# Shaping an antibody Fv against a bacterial UPF0175 family protein

The target, a bacterial UPF0175 family protein (residues unprefixed): MKTLTINIPDTVEADERELAMIVATRLYEQGRLSLGQAAEVAGLTKRTFAELLGSYNVSIFNFPASDLSKDVANA

The starting Fv (heavy chain H:, light chain L:, each numbered sequentially): VH: QVQLVQSGAEVKKPGASVKVSCKAFGYTFTKHNLHWVRQAPGQGLEWVGWITPRSGYTNYAQKFQGRVTMTRDTSISTAYMELSRLRSDDTAVYYCARLNILLDALDIWGQGTMVTVSS VL: DIQMTQSPSSVSASVGDRVTIACRASESIGDDLNWYQQRPGKAPQLLIYATDNLHSGVPSRFSGSGSGTDFTLTINSLQPEDFATYYCQQNYGASFTFGGGTKLEIK

Predicted complex (target, then binder):
Amino acid sequence: MKTLTINIPDTVEADERELAMIVATRLYEQGRLSLGQAAEVAGLTKRTFAELLGSYNVSIFNFPASDLSKDVANA
Amino acid sequence: QVQLVQSGAEVKKPGASVKVSCKAFGYTFTKHNLHWVRQAPGQGLEWVGWITPRSGYTNYAQKFQGRVTMTRDTSISTAYMELSRLRSDDTAVYYCARLNILLDALDIWGQGTMVTVSS
Amino acid sequence: DIQMTQSPSSVSASVGDRVTIACRASESIGDDLNWYQQRPGKAPQLLIYATDNLHSGVPSRFSGSGSGTDFTLTINSLQPEDFATYYCQQNYGASFTFGGGTKLEIK
Repeated sequence: MKTLTINIPDTVEADERELAMIVATRLYEQGRLSLGQAAEVAGLTKRTFAELLGSYNVSIFNFPASDLSKDVANA
Repeated sequence: QVQLVQSGAEVKKPGASVKVSCKAFGYTFTKHNLHWVRQAPGQGLEWVGWITPRSGYTNYAQKFQGRVTMTRDTSISTAYMELSRLRSDDTAVYYCARLNILLDALDIWGQGTMVTVSS
Repeated sequence: DIQMTQSPSSVSASVGDRVTIACRASESIGDDLNWYQQRPGKAPQLLIYATDNLHSGVPSRFSGSGSGTDFTLTINSLQPEDFATYYCQQNYGASFTFGGGTKLEIK
């Protein structure tokens, strides 16, 4: 288990929870972590991570509103 | 209905390459990782690797590093697995399978593609 | 890589019997273990995910248990359609591995 301590400018509007989610999502997308490992990095259960990942990926990828579809990931 | 449809059987000579396709229907192709699993005649299942369709990143089993390439075309919801420098022990049925992100399990499998490598 | 060892490699049983199949991981995998059924000539099908959750449409005579390194698939009151090969699979690591399989045959 690696521990990272980083300094982020106060002007970044993201708390520690959101930053951990960004890291976990990127490592999972890159195939470097399993779903369970990525959930652990995010501090979440595997199910919660998977549900948020659907919503978070839409936000991260900044899809145009006209191309967004209603995602059933909340189910 | 959710399904994965694979390309047809292939017969190859040692040293050749094979490229198997896997087309997804009935679900958002980029939401779920796609895995490749092979099965030699009379043998068990062997994991080959996965691809993340949104990004194209891959994770290959160590045994196949350097010989396998997995790609996809998101515009037609199709994944590909190419295996090069074929040898007789690569003879197997090659399956694609969807990793359902909510279950973390391979819940939809293609019908399989028989690849026969004969000298 | 995480090695998965299944036992027995084959089992002979009668309709109505209770059968137990074991799967052992070379290191702790938590509950990150799935079970698949493969009938002859067919693709595998998901039976159980996350150790003990039945996939949709799987009869309640199937059950899973275990944690860490030792896992069990149990089939209560075998039916004719249950004669197949069963595989465990770990998804704890980024590299997945399957057990060697257990062939369930009619006695």

All structures and binding changes here are computed predictions, unconfirmed by measurement.

## Variant 1

Q: H:Asn33 hydrogen-bonds to target Tyr28, while H:Lys31 has no steady partner. H:Asp104 rests against Leu35 and, like L:Asp32, forms a salt bridge with Lys46. Do histidine in place of H:Lys31, isoleucine in place of H:Asn33, phenylalanine in place of H:Asp104 and tryptophan in place of L:Asp32 leave binding unchanged?

A: No, predicted binding goes down, and the starting Fv remains the working design. No reliable bound structure emerges. Stripping both acidic partners from Lys46 is a plausible cause, though the four substitutions cannot be separated.

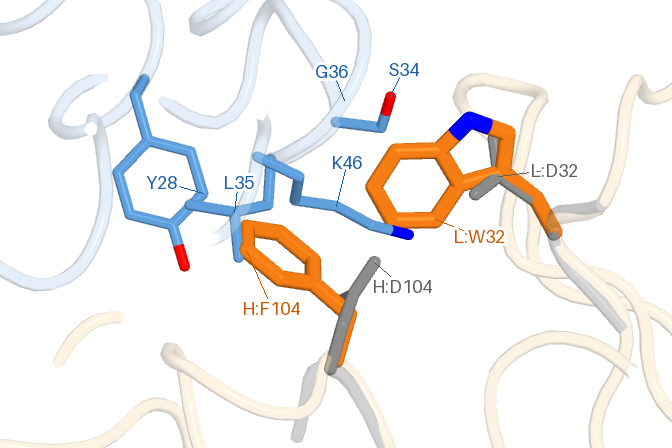
Phenylalanine in place of H:Asp104 and tryptophan in place of L:Asp32, overlaid on the earlier pose near target Leu35 and Lys46, with old side chains gray, new ones orange and target residues blue. Each close-up shows one of several predicted models, with close polar atoms joined by dashes; a bond that most other predictions lack is treated as absent in the text.

## Variant 2

Q: H:Arg54 lies against target Phe61, and H:Asp104 contacts Leu35 and Lys46. What is your call on phenylalanine in place of H:Arg54 with tryptophan in place of H:Asp104: keep, cut, or indifferent?

A: Cut; predicted binding worsens. The binder's placement is uncertain, but tryptophan cannot supply the negative charge that pairs with Lys46, which may contribute.

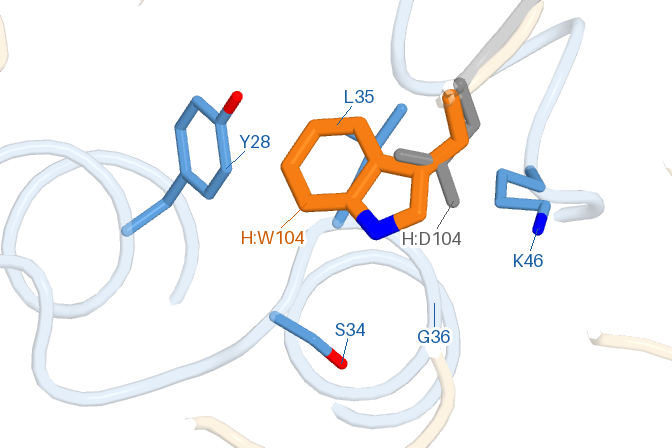
Tryptophan in place of H:Asp104, overlaid on the earlier pose near target Leu35 and Lys46.

## Variant 3

Q: H:Tyr57 leans on target Gln30. Does aspartate in place of H:Tyr57 strengthen binding?

A: Yes, predicted binding is far stronger, and this becomes the working design. H:Asp57 keeps the Gln30 contact and adds a salt bridge to Arg26. Nearby, H:Asn59 settles against Gly31, while H:Ser55 loses a hydrogen bond to the Glu29 backbone. Giving the positive arginine a negative partner probably outweighs that loss.

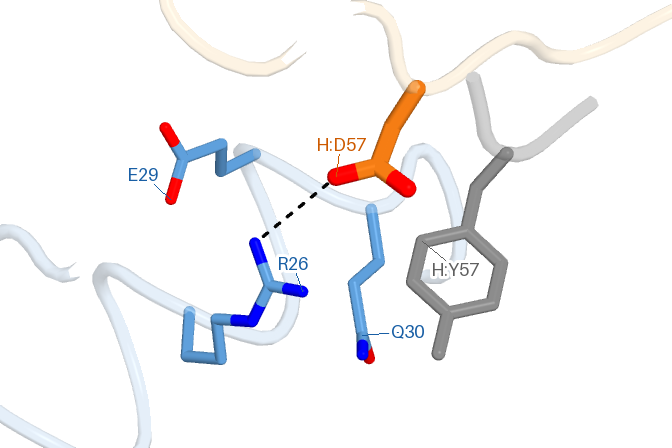
Aspartate in place of H:Tyr57, with target Arg26, Glu29 and Gln30.

## Variant 4

Q: L:Ile29 makes no lasting contact with the target. What happens to binding with valine in place of L:Ile29?

A: Binding is predicted to deteriorate, so isoleucine stays. Valine makes no lasting contact either, leaving the result unexplained by the interface. The smaller side chain may support its loop less well.

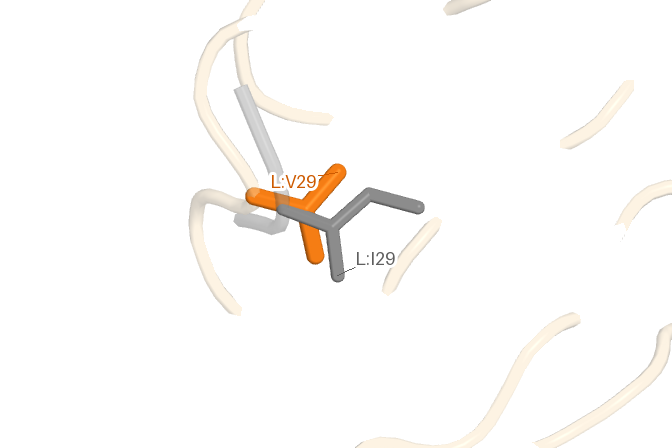
Valine in place of L:Ile29, with no target residue near enough to show.

## Variant 5

Q: H:Asp57 pairs with target Arg26, H:Asp104 and L:Asp32 pair with Lys46, and L:Ala94 touches Leu33. Is binding unchanged by asparagine in place of H:Asp57, serine in place of H:Asp104, tryptophan in place of L:Asp32 and glutamine in place of L:Ala94?

A: No, computed binding drops sharply, and the variant is set aside. It yields no dependable structure. Removing the acids that face both Arg26 and Lys46 is a likely reason.

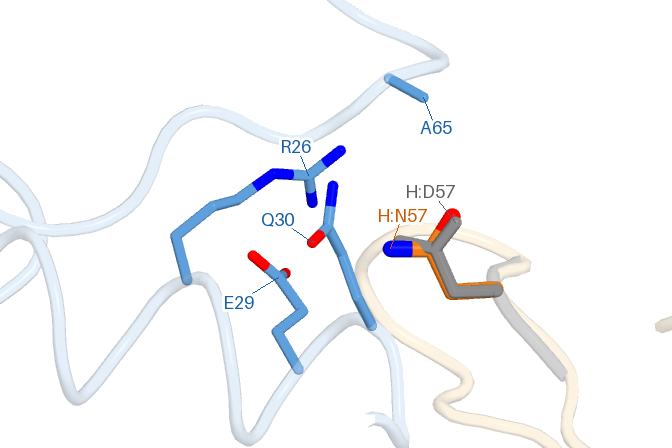
Asparagine in place of H:Asp57, overlaid on the earlier pose near target Arg26, Glu29 and Gln30.

## Variant 6

Q: H:Arg54 now only grazes target Glu29, while H:Asp104 still meets Leu35 and Lys46. Keep, cut, or indifferent: leucine in place of H:Arg54 with tyrosine in place of H:Asp104?

A: Cut; predicted binding is much worse, and the complex cannot be modelled with confidence. As in variant 2, both positions lose their charge together, so the lost Lys46 pairing is only a suspect.

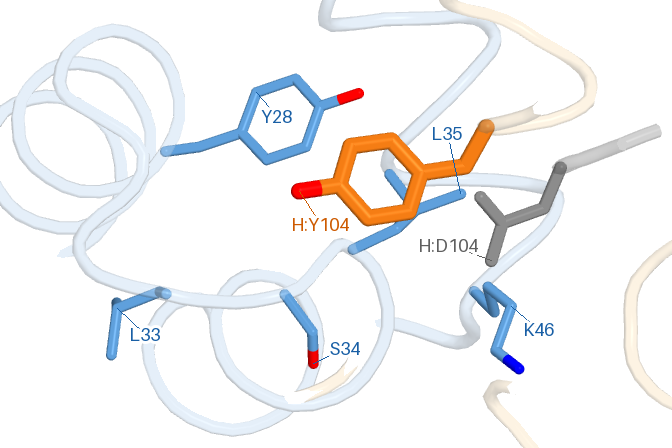
Tyrosine in place of H:Asp104, with target Tyr28, Leu35 and Lys46.

## Variant 7

Q: H:His32 has no stable target contact, and L:Gly93 just brushes Ser34. Do glutamine in place of H:His32 and serine in place of L:Gly93 strengthen binding?

A: Yes, modelled binding strengthens, and both join the working design. H:Gln32 still has no stable contact, and L:Ser93 lightly touches Ser34 and Gln37, which explains little. Replacing flexible glycine might steady the loop, but either substitution could be responsible.

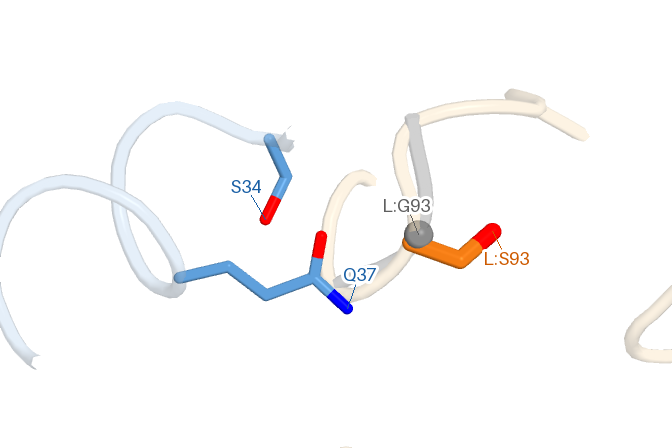
Serine in place of L:Gly93, with target Ser34 and Gln37.

## Variant 8

Q: H:Arg54, H:Asp57 and H:Asp104 now form salt bridges with target Glu29, Arg26 and Lys46 respectively, and L:Ser93 skims Ser34 and Gln37. What happens with valine in place of H:Arg54, threonine in place of H:Asp57, tyrosine in place of H:Asp104 and threonine in place of L:Ser93?

A: Binding is expected to deteriorate severely, so none is kept. The bound arrangement is unclear, but these neutral side chains cannot preserve the salt bridges, which probably matters.

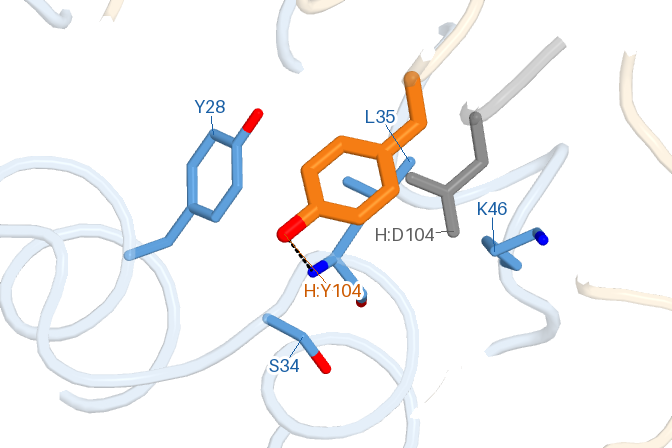
Tyrosine in place of H:Asp104, with target Tyr28, Ser34, Leu35 and Lys46.

## Variant 9

Q: L:Asp32 forms a salt bridge with target Lys46. Does tyrosine in place of L:Asp32 leave binding unchanged?

A: No, predicted binding falls steeply, and aspartate stays. The tyrosine lies against Gly36 and Lys46, and H:Lys31 gains a hydrogen bond to the Gly54 backbone, but the salt bridge is gone. This lone substitution suggests that negative charge beside Lys46 is worth more than added aromatic surface.

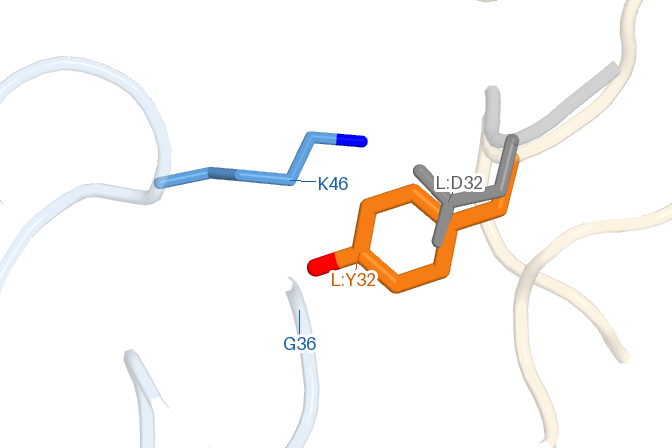
Tyrosine in place of L:Asp32, with target Gly36 and Lys46.

## Variant 10

Q: H:Asn33 hydrogen-bonds to target Tyr28, and L:Asn91 grazes Ser34 and Lys46. Make a call on glutamine in place of H:Asn33 with serine in place of L:Asn91: keep, cut, or indifferent?

A: Cut; computed binding worsens. H:Gln33 retains the hydrogen bond, and both it and H:Ile101 now press against Tyr28, while L:Ser91 keeps the same faint contacts. The contacts do not account for the decline.

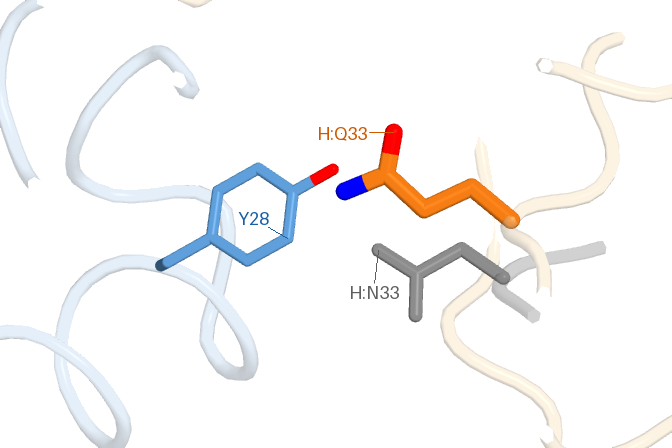
Glutamine in place of H:Asn33, with target Tyr28.

## Variant 11

Q: H:Leu99 makes only glancing contact with target Tyr28. Does arginine in place of H:Leu99 strengthen binding?

A: No, predicted binding gets much weaker, and leucine remains. There is no trustworthy structure to inspect, but a long, charged side chain may fit poorly so near the hydrophobic surface of Tyr28 and Leu35.

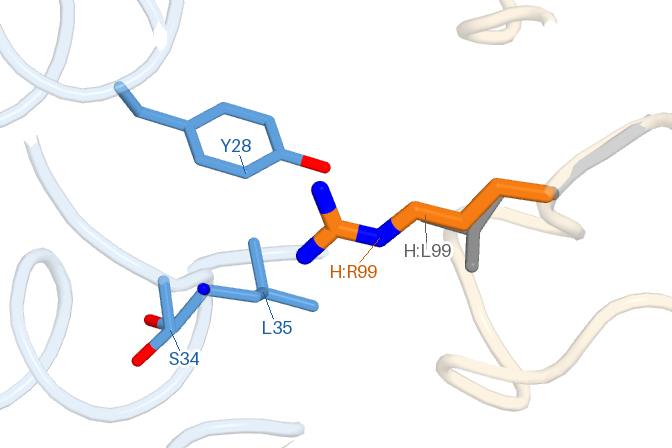
Arginine in place of H:Leu99, overlaid on the earlier pose near target Tyr28, Ser34 and Leu35.

## Variant 12

Q: At the same position on the edge of target Tyr28, what happens to binding with phenylalanine in place of H:Leu99?

A: Binding is predicted to deteriorate greatly, so leucine stays again. The ring only brushes Tyr28 and Leu35. Since a charged and a hydrophobic replacement both fare badly, leucine's size and shape may be what counts, perhaps by supporting the CDR-H3 loop.

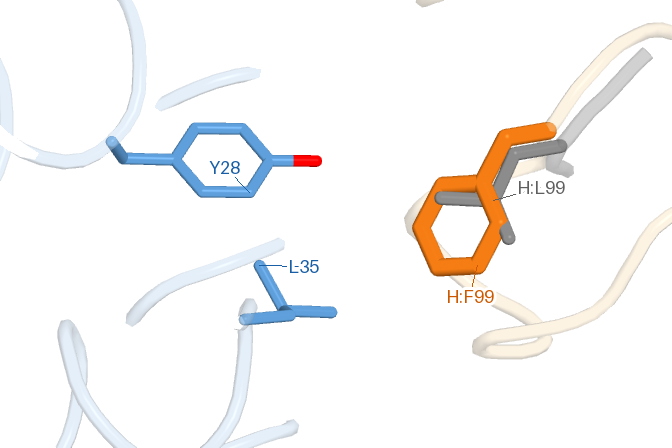
Phenylalanine in place of H:Leu99, with target Tyr28 and Leu35.

## Variant 13

Q: H:Thr52 touches target Glu29 and hydrogen-bonds to its backbone, while H:Ile101 nestles against Leu35, Ala50 and Leu53. Do aspartate in place of H:Thr52 and proline in place of H:Ile101 leave binding unchanged?

A: No, modelled binding goes far down, and both are discarded. With no well-defined complex, the reasons are tentative: aspartate may repel Glu29, and proline may distort the loop while covering less hydrophobic surface.

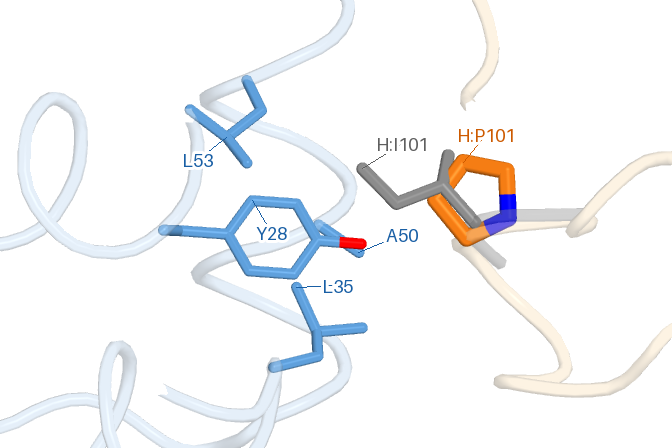
Proline in place of H:Ile101, overlaid on the earlier pose near target Leu35, Ala50 and Leu53.

## Variant 14

Q: H:Ser55 lightly touches target Arg26 and Glu29. What is your call on glutamate in place of H:Ser55: keep, cut, or indifferent?

A: Cut; predicted binding worsens drastically, and the binder cannot be placed reliably. Although Arg26 could attract another acid, Glu29 and H:Asp57 are also nearby, so glutamate may crowd like charges together.

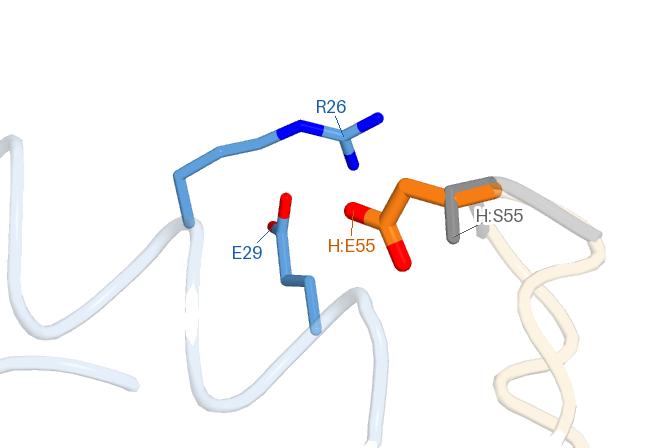
Glutamate in place of H:Ser55, overlaid on the earlier pose near target Arg26 and Glu29.

## Variant 15

Q: H:Ile101 covers target Leu35, Ala50 and Leu53, and L:Asn91 skims Ser34 and Lys46. Do valine in place of H:Ile101 and isoleucine in place of L:Asn91 strengthen binding?

A: No, computed binding is far weaker, and neither is kept. H:Val101 holds Leu35 and Ala50 but loses Leu53, while L:Ile91 keeps the same marginal contacts. Valine's shorter reach could be the cost, as could losing a polar group near Lys46.

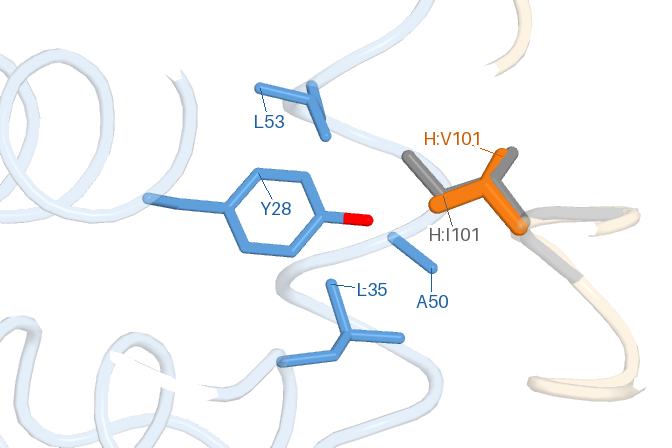
Valine in place of H:Ile101, with the old binder overlaid on the new pose near target Leu35, Ala50 and Leu53.

## Variant 16

Q: H:Leu99 grazes target Tyr28, and H:Ile101 sits against Leu35, Ala50 and Leu53. What happens with methionine in place of H:Leu99 and tyrosine in place of H:Ile101?

A: Binding is expected to deteriorate sharply, so the working design stands. H:Met99 still grazes Tyr28, while H:Tyr101 keeps Ala50 and Leu53 but trades Leu35 for Tyr28. The ring may fit this patch less well, though replacing H:Leu99 could itself explain the result.

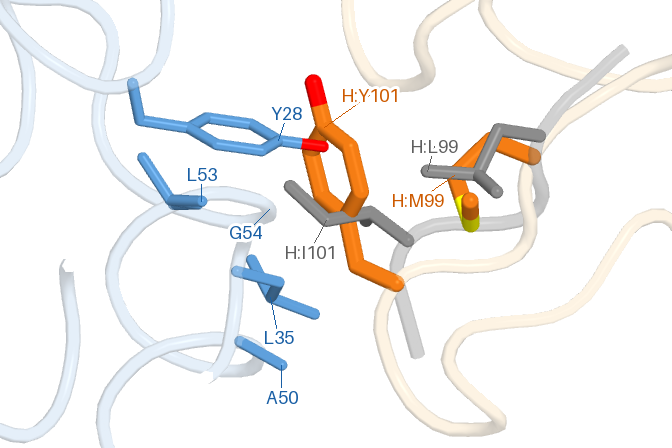
Tyrosine in place of H:Ile101 and methionine in place of H:Leu99, with target Tyr28, Leu35, Ala50 and Leu53.

## Variant 17

Q: H:Leu102 rests on target Ala50 and Glu51, beside H:Ile101 on its hydrophobic patch. Is binding unchanged by phenylalanine in place of H:Ile101 and tyrosine in place of H:Leu102?

A: No, predicted binding plunges, and both are dropped. No convincing bound structure is found. Neighbouring rings may be too bulky for a helical surface that accommodates branched aliphatic side chains.

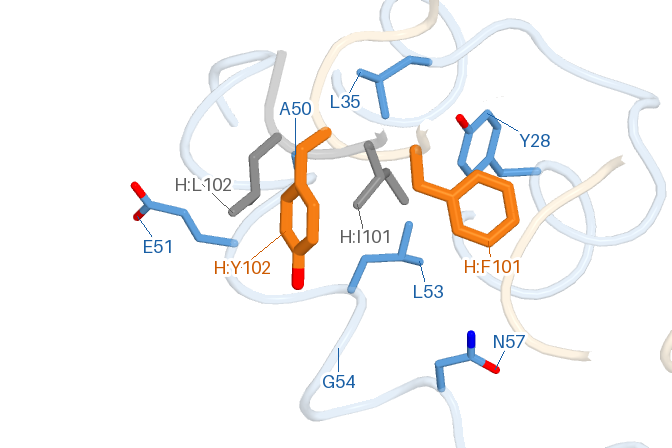
Phenylalanine in place of H:Ile101 and tyrosine in place of H:Leu102, with target Leu35, Ala50, Glu51 and Leu53.

## Variant 18

Q: H:Ser55 brushes target Arg26 and Glu29, L:Ser93 brushes Ser34 and Gln37, and L:Gly30 and L:Phe96 lack steady target contacts. Keep, cut, or indifferent: threonine in place of H:Ser55, lysine in place of L:Gly30, tyrosine in place of L:Ser93 and tryptophan in place of L:Phe96?

A: Keep; predicted binding improves, and all four enter the working design. L:Lys30 forms a salt bridge with Glu40, and H:Trp50 gains contact with Tyr28. H:Thr55 and L:Tyr93 retain the light contacts of their predecessors, and L:Trp96 has no steady one. The new charge pair is a plausible contributor, but its effect is not isolated.

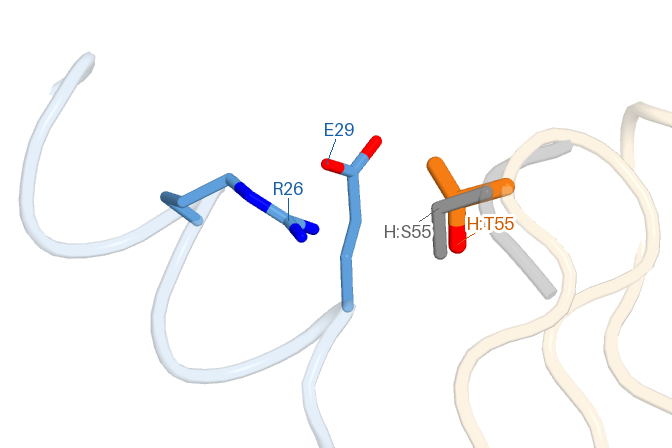
Threonine in place of H:Ser55, with target Arg26 and Glu29.

## What this target wants from a binder

Variant 18 is the best design overall and also carries the substitutions of variants 3 and 7, except that tyrosine supersedes L:Ser93. It is predicted to bind far better than the starting Fv, with moderate confidence in the modelled interface.

Its sequence: VH: QVQLVQSGAEVKKPGASVKVSCKAFGYTFTKQNLHWVRQAPGQGLEWVGWITPRTGDTNYAQKFQGRVTMTRDTSISTAYMELSRLRSDDTAVYYCARLNILLDALDIWGQGTMVTVSS VL: DIQMTQSPSSVSASVGDRVTIACRASESIKDDLNWYQQRPGKAPQLLIYATDNLHSGVPSRFSGSGSGTDFTLTINSLQPEDFATYYCQQNYYASWTFGGGTKLEIK

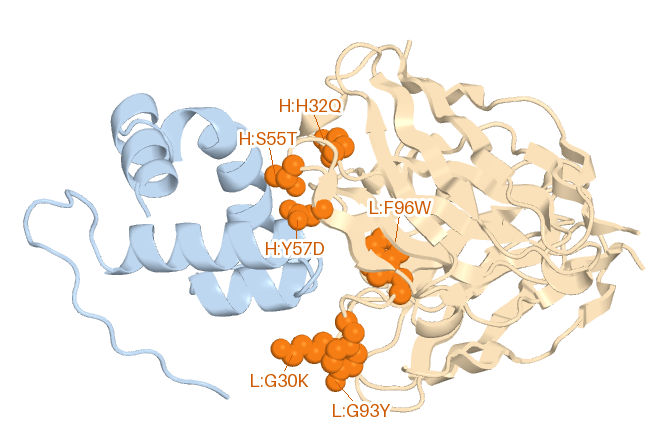
The whole final complex, with the target pale blue, the binder pale orange and side chains that differ from the start as orange spheres.

The predictions favor matching the target's charges. The clearest cases, each isolated by a single substitution, are H:Asp57 facing Arg26 and L:Asp32 facing Lys46. H:Asp104 also pairs with Lys46, H:Arg54 with Glu29 and L:Lys30 with Glu40, though their support comes only from combined substitutions.

They also favor branched aliphatic side chains in CDR-H3: H:Ile101 against Leu35, Ala50 and Leu53, H:Leu102 against Ala50 and Glu51, and H:Leu99 despite its slight contact. Of these, only H:Leu99 is tested alone.

Hydrogen bonds run from H:Asn33 to Tyr28, from H:Thr52 and H:Asn59 to the backbones of Glu29 and Gly31, and from the L:Tyr92 backbone to Ser34. H:Trp50 against Tyr28 and Gly31, and L:Ala94 against Leu33, complete the modelled interface.

The predictions argue against trading the acids near Lys46 for aromatic rings, adding an acid beside Glu29, or resizing the hydrophobic residues of CDR-H3.